# Substitutions in a minibinder against an ImmA/IrrE family metallo-endopeptidase

## Sequences and site

The target, an ImmA/IrrE family metallo-endopeptidase from Lachnospiraceae (possibly a single domain of it): MFYLTDYEMLLDSADSQDVTVDETSHFCGTQIKGLYLDNHIALSKDLRSDTQKRCILAEELGHYHTTVGDIIDQSSDSNRKQELRARLWSYNKLIGLHGIISCHKAHYTTSYEMADYLGVTEEFLQEALQCYRSKYGICVQYDNYVIYFDPIVVLELI

The starting design, an 89-residue minibinder: DELRVKQLIVNYRRIMRLLNEDIEEYEEELEEAEENGDSSEEEIEEIKEKIKQVRQFMKDIFKIFVPLVKKYTGNPDFDADDFRKLLNQ

Here is the predicted structure of the unmutated complex.
């Protein structure tokens, strides 16, 4: 019986959609960690952990899944909205409101504990929480829970 | 394949935005290093080399994208000038 890591599961998901992933790319001089080009994703060889790779791969898959030409508007605003759609896809893929609830049920309350439990970097988690705060406001109700985003607190409604 | 060409254009513009941000950061760093008497010639040259590497990477990305976009245009004569025109639409 084979067990796939969280990263290997995301790689398998990409492969099932005919997206190839190269983990050995060189981006010398740049701060780029990954790129999506056509049906190929290139990840920097300098990524040190499967957790980092998973976050970057999810971001590039977000571009794969959400990139459409904006037939009405090719402005800076349109480009920013496309970046947001791609990042939101990745945040929902790896975390989501359900992921935050799962952390609460498992009694993980610090940023470090939550990120480790979710299999993401702390930076990725903080970016996701900022995005969710912008999207939902200070708090949101999900099932019988209320999630506050700054500071991150989950309250159960009885 | 008009959708794929649009996707490639969006991707190209995204990559160029990231690389331009790298250039702007290095140019600011270089300007500060040249104004600060404490910076060595070696430190200044290192920053200049990083800028050169990013600019070369931008050229390499352009060269990679021309045949990718050509693939979906149906134009066997599609070239770099055609790609530049497309980017300006």
């Amino acid at each position: 019986m084979f067990y796939l890591t969280d990263y290997e599961m995301l790689l398998d998901s990409a492969d099932s959609q005919d997206v190839t992933v190269d983990e050995t790319s060189h981006f010398c001089g740049t701060q780029i960690k990954g790129l999506y080009l056509d049906n190929h994703i290139a990840l920097s060889k300098d990524l040190r952990s499967d957790t980092q790779k998973r976050c970057i791969l999810a971001e590039e898959l977000g571009h794969y899944h959400t990139t459409v030409g904006d037939i009405i508007d090719q402005s800076s605003d349109s480009n920013r909205k496309q970046e947001l759609r791609a990042r939101l896809w990745s945040y929902n893929k790896l975390i989501g409101l359900h992921g935050i609830i799962s952390c609460h049920k498992a009694h993980y309350t610090t940023s470090y504990e939550m990120a480790d439990y979710l299999g993401v970097t702390e930076e990725f988690l903080q970016e996701a929480l900022q995005c969710y705060r912008s999207k939902y406001g200070i708090c949101v109700q999900y099932d019988n829970y209320v999630i506050y985003f700054d500071p991150i607190v989950v309250l159960e409604l009885i | 394949d008009e959708l794929r060409v649009k996707q490639l254009i969006v991707n190209y513009r995204r990559i160029m935005r990231l690389l331009n941000e790298d250039i702007e950061e290095y140019e600011e760093e270089l300007e500060e290093a040249e104004e600060n008497g404490d910076s060595s010639e070696e430190e200044i040259e290192e920053i200049k080399e990083k800028i050169k590497q990013v600019r070369q990477f931008m050229k390499d990305i352009f060269k990679i994208f021309v045949p990718l976009v050509k693939k979906y245009t149906g134009n066997p004569d599609f070239d770099a000038d055609d790609f530049r025109k497309l980017l300006n639409q």

The site centers on a target strand, Leu35 to Leu37, flanked by the Phe27–Ile32 loop and the loop bearing Asp38. Nearby target helices contribute Glu60, His63, Thr67, Asn79 and Glu83. Helix 1 of the binder runs across all these features, while helix 2 meets the two loops and Leu37.

All structures and binding effects described here are computed, not measured in a laboratory. Each trial is made on, and compared with, the template, meaning the best design up to that point.

## The central strand and its flanking loops

Trial 1 is N11A: no appreciable change in predicted binding. In helix 1 of the binder, Asn11 lies against target Tyr36 and hydrogen-bonds to its backbone. Alanine cannot make that bond and only grazes Tyr36 and Leu37, and binder Val10 also loses contact with target Thr67. The bond appears dispensable, perhaps because alanine's preference for helices offsets its loss. The template is unchanged.

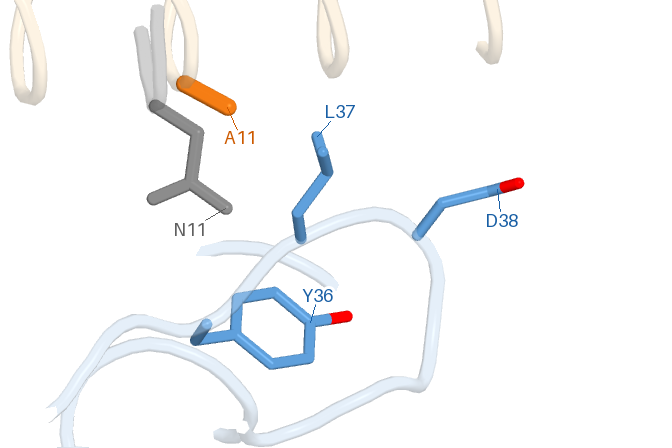
N11A beside target Tyr36, Leu37 and Asp38, with the old side chain in gray, the new one in orange and target residues in blue. Throughout, dashed lines are the polar contacts of just the one model drawn; the discussion ignores those that don't recur across predictions.

When trial 2 puts R4S, D22N and I64F into the binder, predicted affinity falls sharply. In the template, Arg4 forms a salt bridge with target Asp38, Asp22 rests against target Thr30 and Gln31 and bonds to the Gln31 backbone, and Ile64 skims target Leu37. The variant cannot be placed reliably on the target. Removing charges at both ends of helix 1 is a plausible cause, but the three effects cannot be separated, and none of the substitutions is kept.

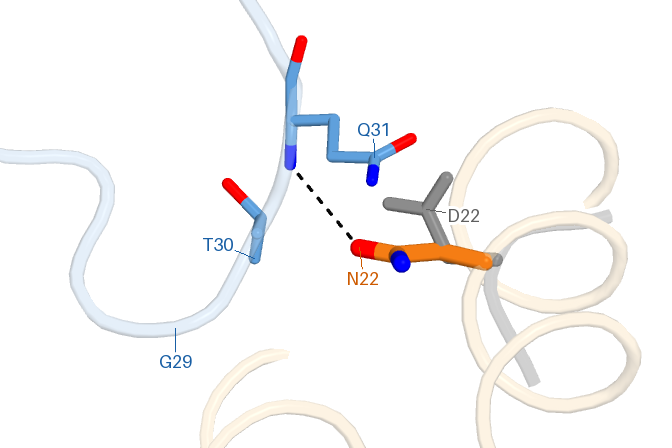
D22N near target Gly29, Thr30 and Gln31.

Following V54I in trial 3, the binder is predicted to bind about as strongly as before. Val54, in helix 2, touches target Gly29 and Thr30. Isoleucine retains only Gly29, which the neighboring binder residue Gln53 now leaves. The extra methyl group seems to find nothing useful to fill, and valine stays.

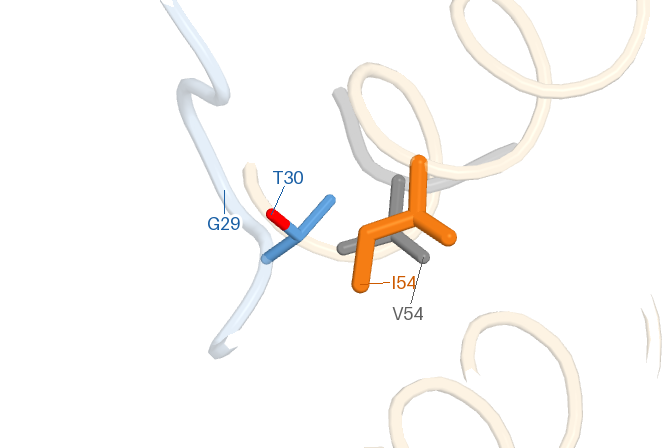
V54I next to target Gly29 and Thr30.

Trial 4 is E25D: essentially the same computed binding. Binder Glu25 hydrogen-bonds to target Gln31, which the shorter aspartate scarcely reaches. Farther along helix 1, Gln7 gains target Val68, while Lys6 and Val10 lose target Ile71 and Thr67, respectively. The bond to Gln31 probably contributes little, as is common where water competes for polar groups. The template keeps Glu25.

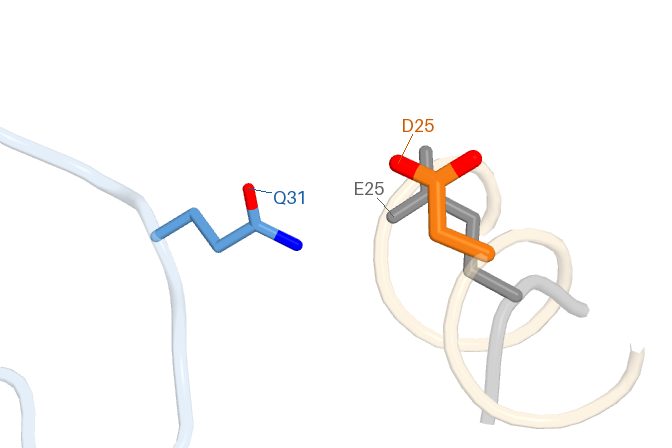
E25D beside target Gln31.

## Helix 2 and the region around Leu37 and Asp38

With D60M in trial 5, predicted affinity rises. Neither aspartate nor methionine at this helix 2 position makes a lasting contact with the target. Elsewhere, binder Asn11 gains a hydrogen bond to the backbone of target Asp38 and binder Ile64 settles against target Leu37, while binder Tyr72 loses its bond to Asp38. The effect is presumably indirect: methionine suits a helix better than aspartate and may steady helix 2. This variant becomes the template.

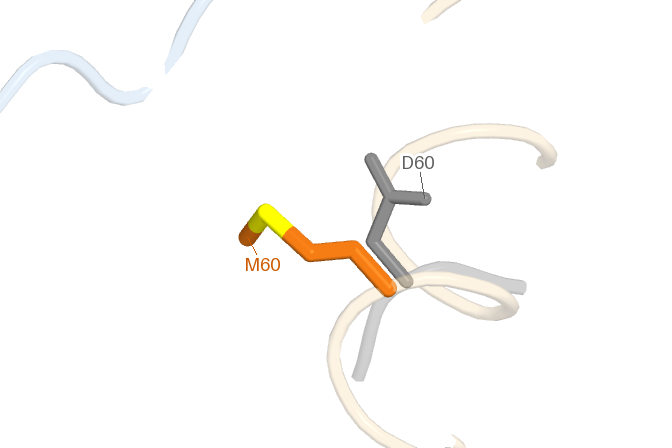
D60M, with no target residue close enough to be drawn.

Following R4K, N11S and I61M in trial 6, the binder is expected to bind more strongly. Lys4 preserves arginine's salt bridge with target Asp38 and adds a hydrogen bond to target Asn39. Ser11 gives up asparagine's bonds to the backbone of target Tyr36 and Asp38, and Met61 loses isoleucine's faint contact with target Leu35 and Leu37.

Binder Gln7 and Phe57 gain target Ile71 and Leu35, respectively, while binder Val10 and Ile64 lose target Thr67 and Leu37. The new bond from Lys4 may help, but no substitution can be credited alone. All three pass into the template.

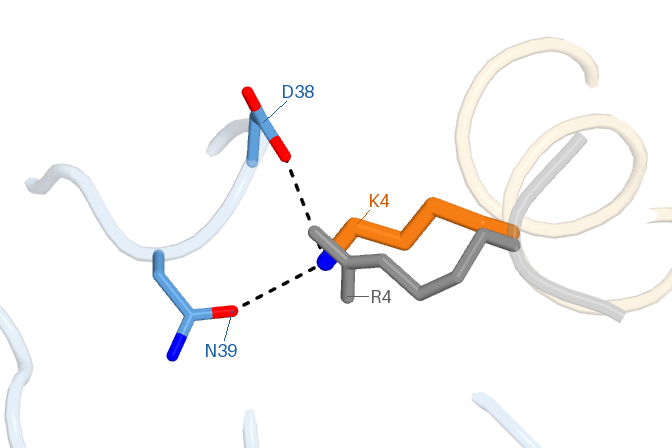
R4K beside target Asp38 and Asn39.

Trial 7 is K4T: a much worse binder by prediction. Threonine is short and uncharged, and holds neither the salt bridge to target Asp38 nor the bond to target Asn39. Binder Phe57 also loses target Leu35. New contacts from binder Arg13 to target Gln74, and from binder Leu68 to target Leu37, apparently fail to compensate. Lys4 is retained.

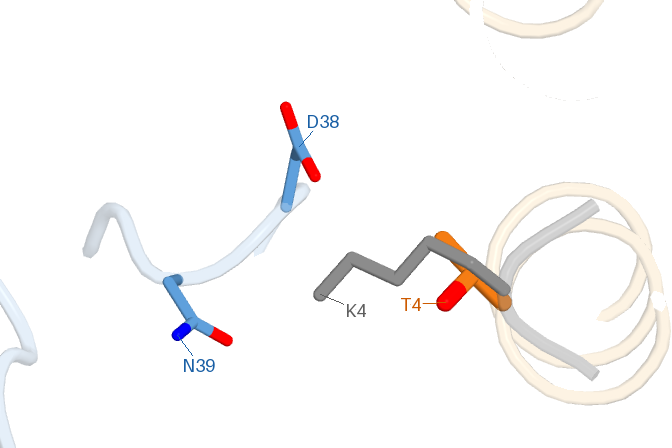
K4T near target Asp38 and Asn39.

When trial 8 puts K4N into the binder, computed affinity drops steeply. Asparagine can hydrogen-bond, yet it keeps neither of lysine's contacts. Binder Gln7 and Phe57 lose target Thr67 and Leu35, although binder Arg13 and Leu18 gain target Gln74 and Ile32. Together with trial 7, this suggests that polarity alone is insufficient and that position 4 needs length, positive charge or both. The template is unchanged.

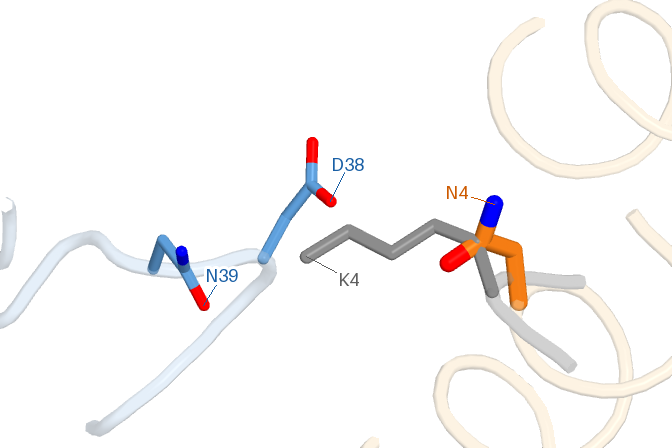
K4N near target Asp38 and Asn39.

Following F65V in trial 9, the binder is predicted to bind far more strongly. Both phenylalanine and valine at this helix 2 position lie against target Leu37, but with valine present, Leu8 of binder helix 1 reaches Leu37 too. A reasonable inference is that the aromatic ring crowds this spot, whereas a small hydrophobic side chain lets both helices close around the leucine. Val65 joins the template.

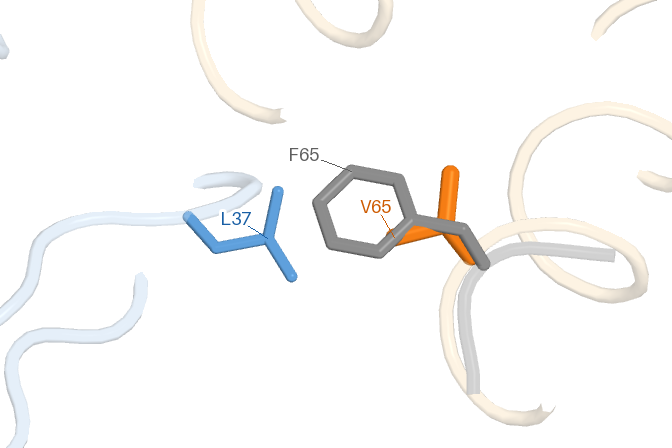
F65V against target Leu37.

## The interface margins and the Phe27–Ile32 loop

Trial 10 is L3E: no clear change in modelled binding. Leu3, at the start of binder helix 1, makes a hydrophobic contact with target Ile71. Glutamate abandons it and only brushes target Gln74. This peripheral contact seems to matter little, and the template keeps leucine.

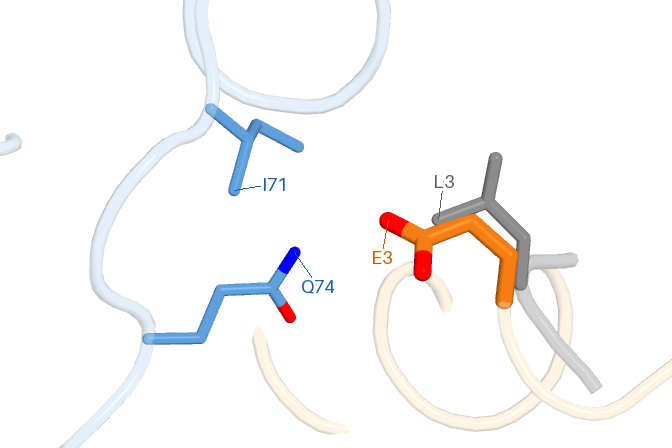
L3E near target Ile71 and Gln74.

When trial 11 introduces Q53E, predicted affinity holds. Glutamate is nearly the same shape as glutamine, and it keeps the helix 2 contacts with target Cys28 and Gly29 while adding a hydrogen bond to the Gly29 backbone. The cost of drawing a charged group out of water may cancel the gain. The substitution is not carried forward.

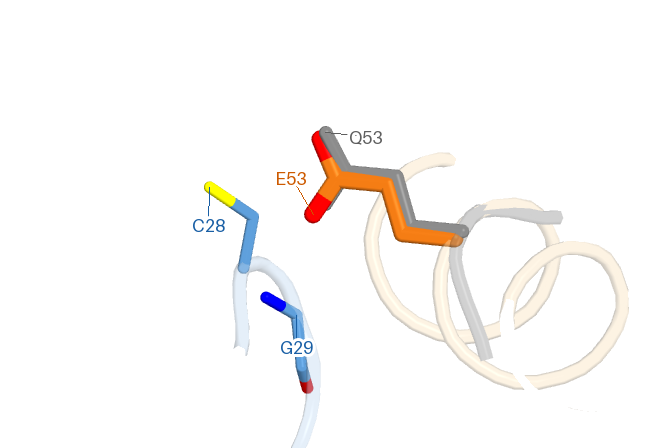
Q53E beside target Cys28 and Gly29.

Following K6M, Y26K and F57I in trial 12, the binder is expected to bind far more weakly. Met6 preserves the contact with target Ile71, and Lys26 preserves tyrosine's bond to the target Gly29 backbone. Phe57, however, rests against target Phe27, Thr30 and Leu35, whereas isoleucine only skims Cys28 and Thr30.

Binder Leu19, Asp22 and Gln53 each lose a contact with the same loop, though binder Lys50 gains target Gly29 and binder Lys4 gains a salt bridge to target Asp38, absent from the current template. Loss of the Phe57 ring is the likeliest cause, but it is not tested alone. The template stands.

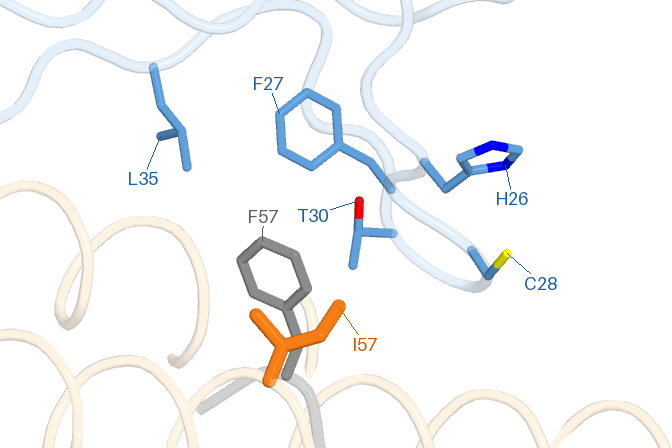
F57I among target Phe27, Cys28, Thr30 and Leu35.

Trial 13 is I64H: about the same predicted binding. Isoleucine and histidine at this helix 2 position both make only glancing contact with target Leu37. The side chain is probably too marginal for its polarity to matter, and Ile64 remains.

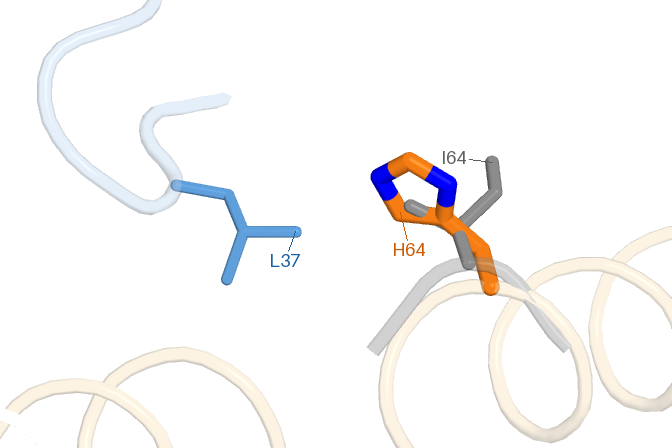
I64H near target Leu37.

## Helix 1 across the site

When trial 14 puts R13W, R14W and Y26F into the binder, computed affinity falls greatly. In the template, Arg13 has no persistent target contact, but Arg14 lies against target His63, hydrogen-bonds to it and forms a salt bridge with target Glu83. Binder Tyr26 bonds to the target Gly29 backbone. No dependable bound arrangement emerges for the variant. Tryptophan cannot replace the salt bridge and phenylalanine lacks tyrosine's hydroxyl, so either change, or the added bulk, could be responsible. None is kept.

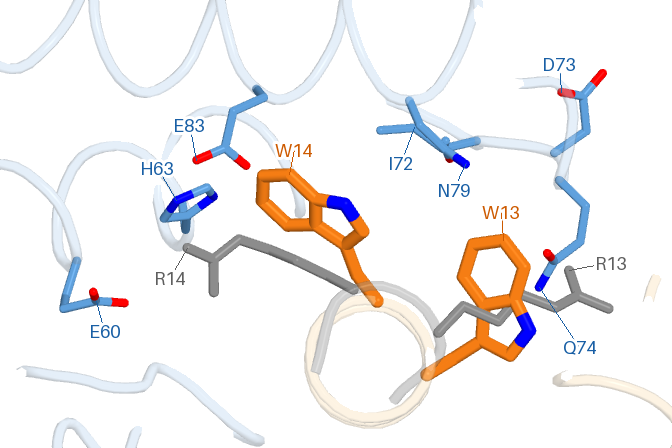
R14W and R13W, with the variant laid onto the template's pose, near target Glu60, His63, Gln74, Asn79 and Glu83.

Following R14I, D22Y and E25T in trial 15, the binder is predicted to bind much more weakly. These substitutions remove Arg14, which engages target His63 and Glu83, along with Asp22 and Glu25, which both hydrogen-bond to target Gln31. The variant's position on the target is too uncertain to assign contacts. Since shortening Glu25 is tolerated in trial 4, suspicion falls mainly on positions 14 and 22, without distinguishing them. The template is unchanged.

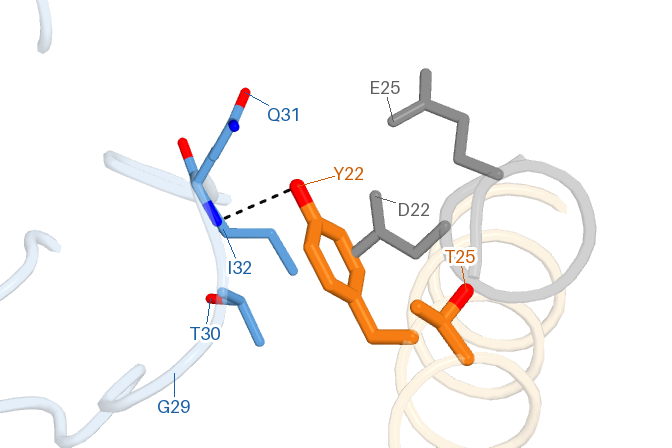
D22Y and E25T beside target Gly29, Thr30, Gln31 and Ile32.

Trial 16 combines Q7R, V10R and I15F: a far worse binder by prediction. Arg7 keeps glutamine's contact with target Thr67 and adds Tyr64. Phe15 keeps isoleucine's contact with target Leu35 and adds Ile32. Where Val10 only grazes target Thr67, Arg10 touches Thr67 and Gln82 and bonds to the Thr66 backbone, but also approaches the positive charge of target Arg85.

Binder Ser11 and Met61 gain contacts with the target's central strand, while binder Asp22 loses target Thr30. Charge repulsion or crowding by the three larger side chains may outweigh the added contacts. The variant is set aside.

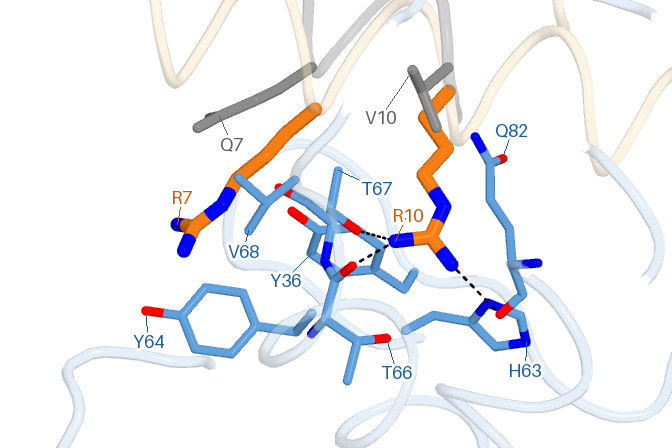
V10R and Q7R near target Tyr64, Thr66, Thr67 and Gln82.

With E25N in trial 17, expected affinity holds. Asparagine loses glutamate's hydrogen bond to target Gln31, and binder Tyr26 forms one to that residue instead. As in trial 4, the bond from position 25 appears expendable. The template keeps Glu25.

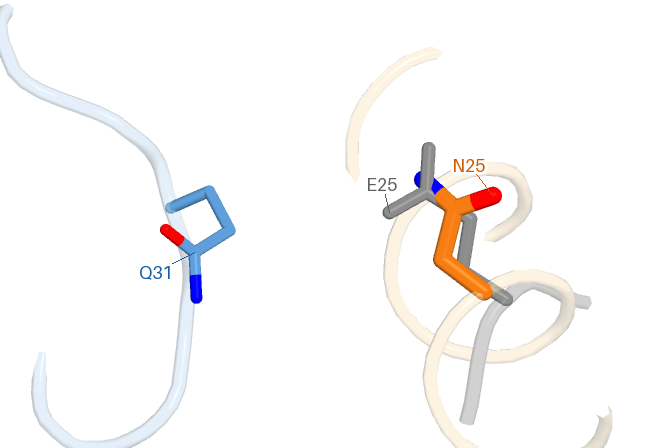
E25N beside target Gln31.

## The resulting complex and the preferences of the site

The best design overall is that of trial 9, carrying R4K, N11S, D60M, I61M and F65V. It is predicted to bind far better than the starting design, and its interface is modelled with confidence.

Its sequence is: DELKVKQLIVSYRRIMRLLNEDIEEYEEELEEAEENGDSSEEEIEEIKEKIKQVRQFMKMMFKIVVPLVKKYTGNPDFDADDFRKLLNQ

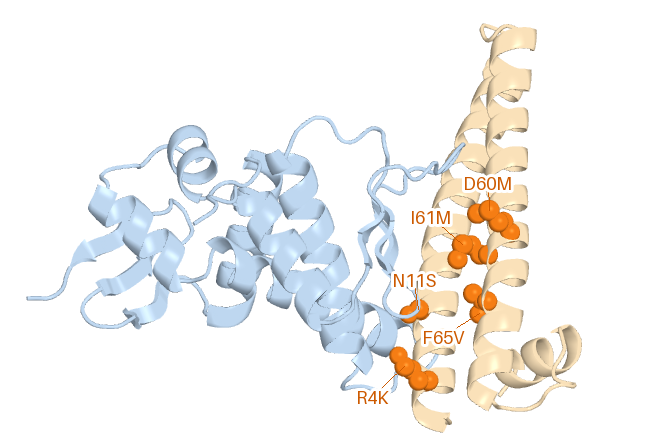
The whole final complex, with the target in pale blue, the binder in pale orange and side chains that differ from the start as orange spheres.

The predictions favor a long, positively charged side chain at binder position 4, facing target Asp38 and Asn39, although the final model retains only the bond to Asn39. They also favor valine over phenylalanine at position 65, where it shares target Leu37 with binder Leu8, and methionine over aspartate at position 60, away from direct contact. Single substitutions support each of these preferences.

Evidence from combined substitutions, which is less certain, favors keeping binder Arg14 against target His63 and Glu83, binder Asp22 against target Thr30 and Gln31, and the ring of binder Phe57 against target Phe27, Thr30 and Leu35. Binder positions 3, 11, 25, 53, 54 and 64 tolerate the replacements tried. The predictions argue against short, neutral residues at position 4 and, more tentatively, against hydrophobic replacements for Arg14, added bulk at positions 7, 10 and 15 together, and a positive charge near target Arg85.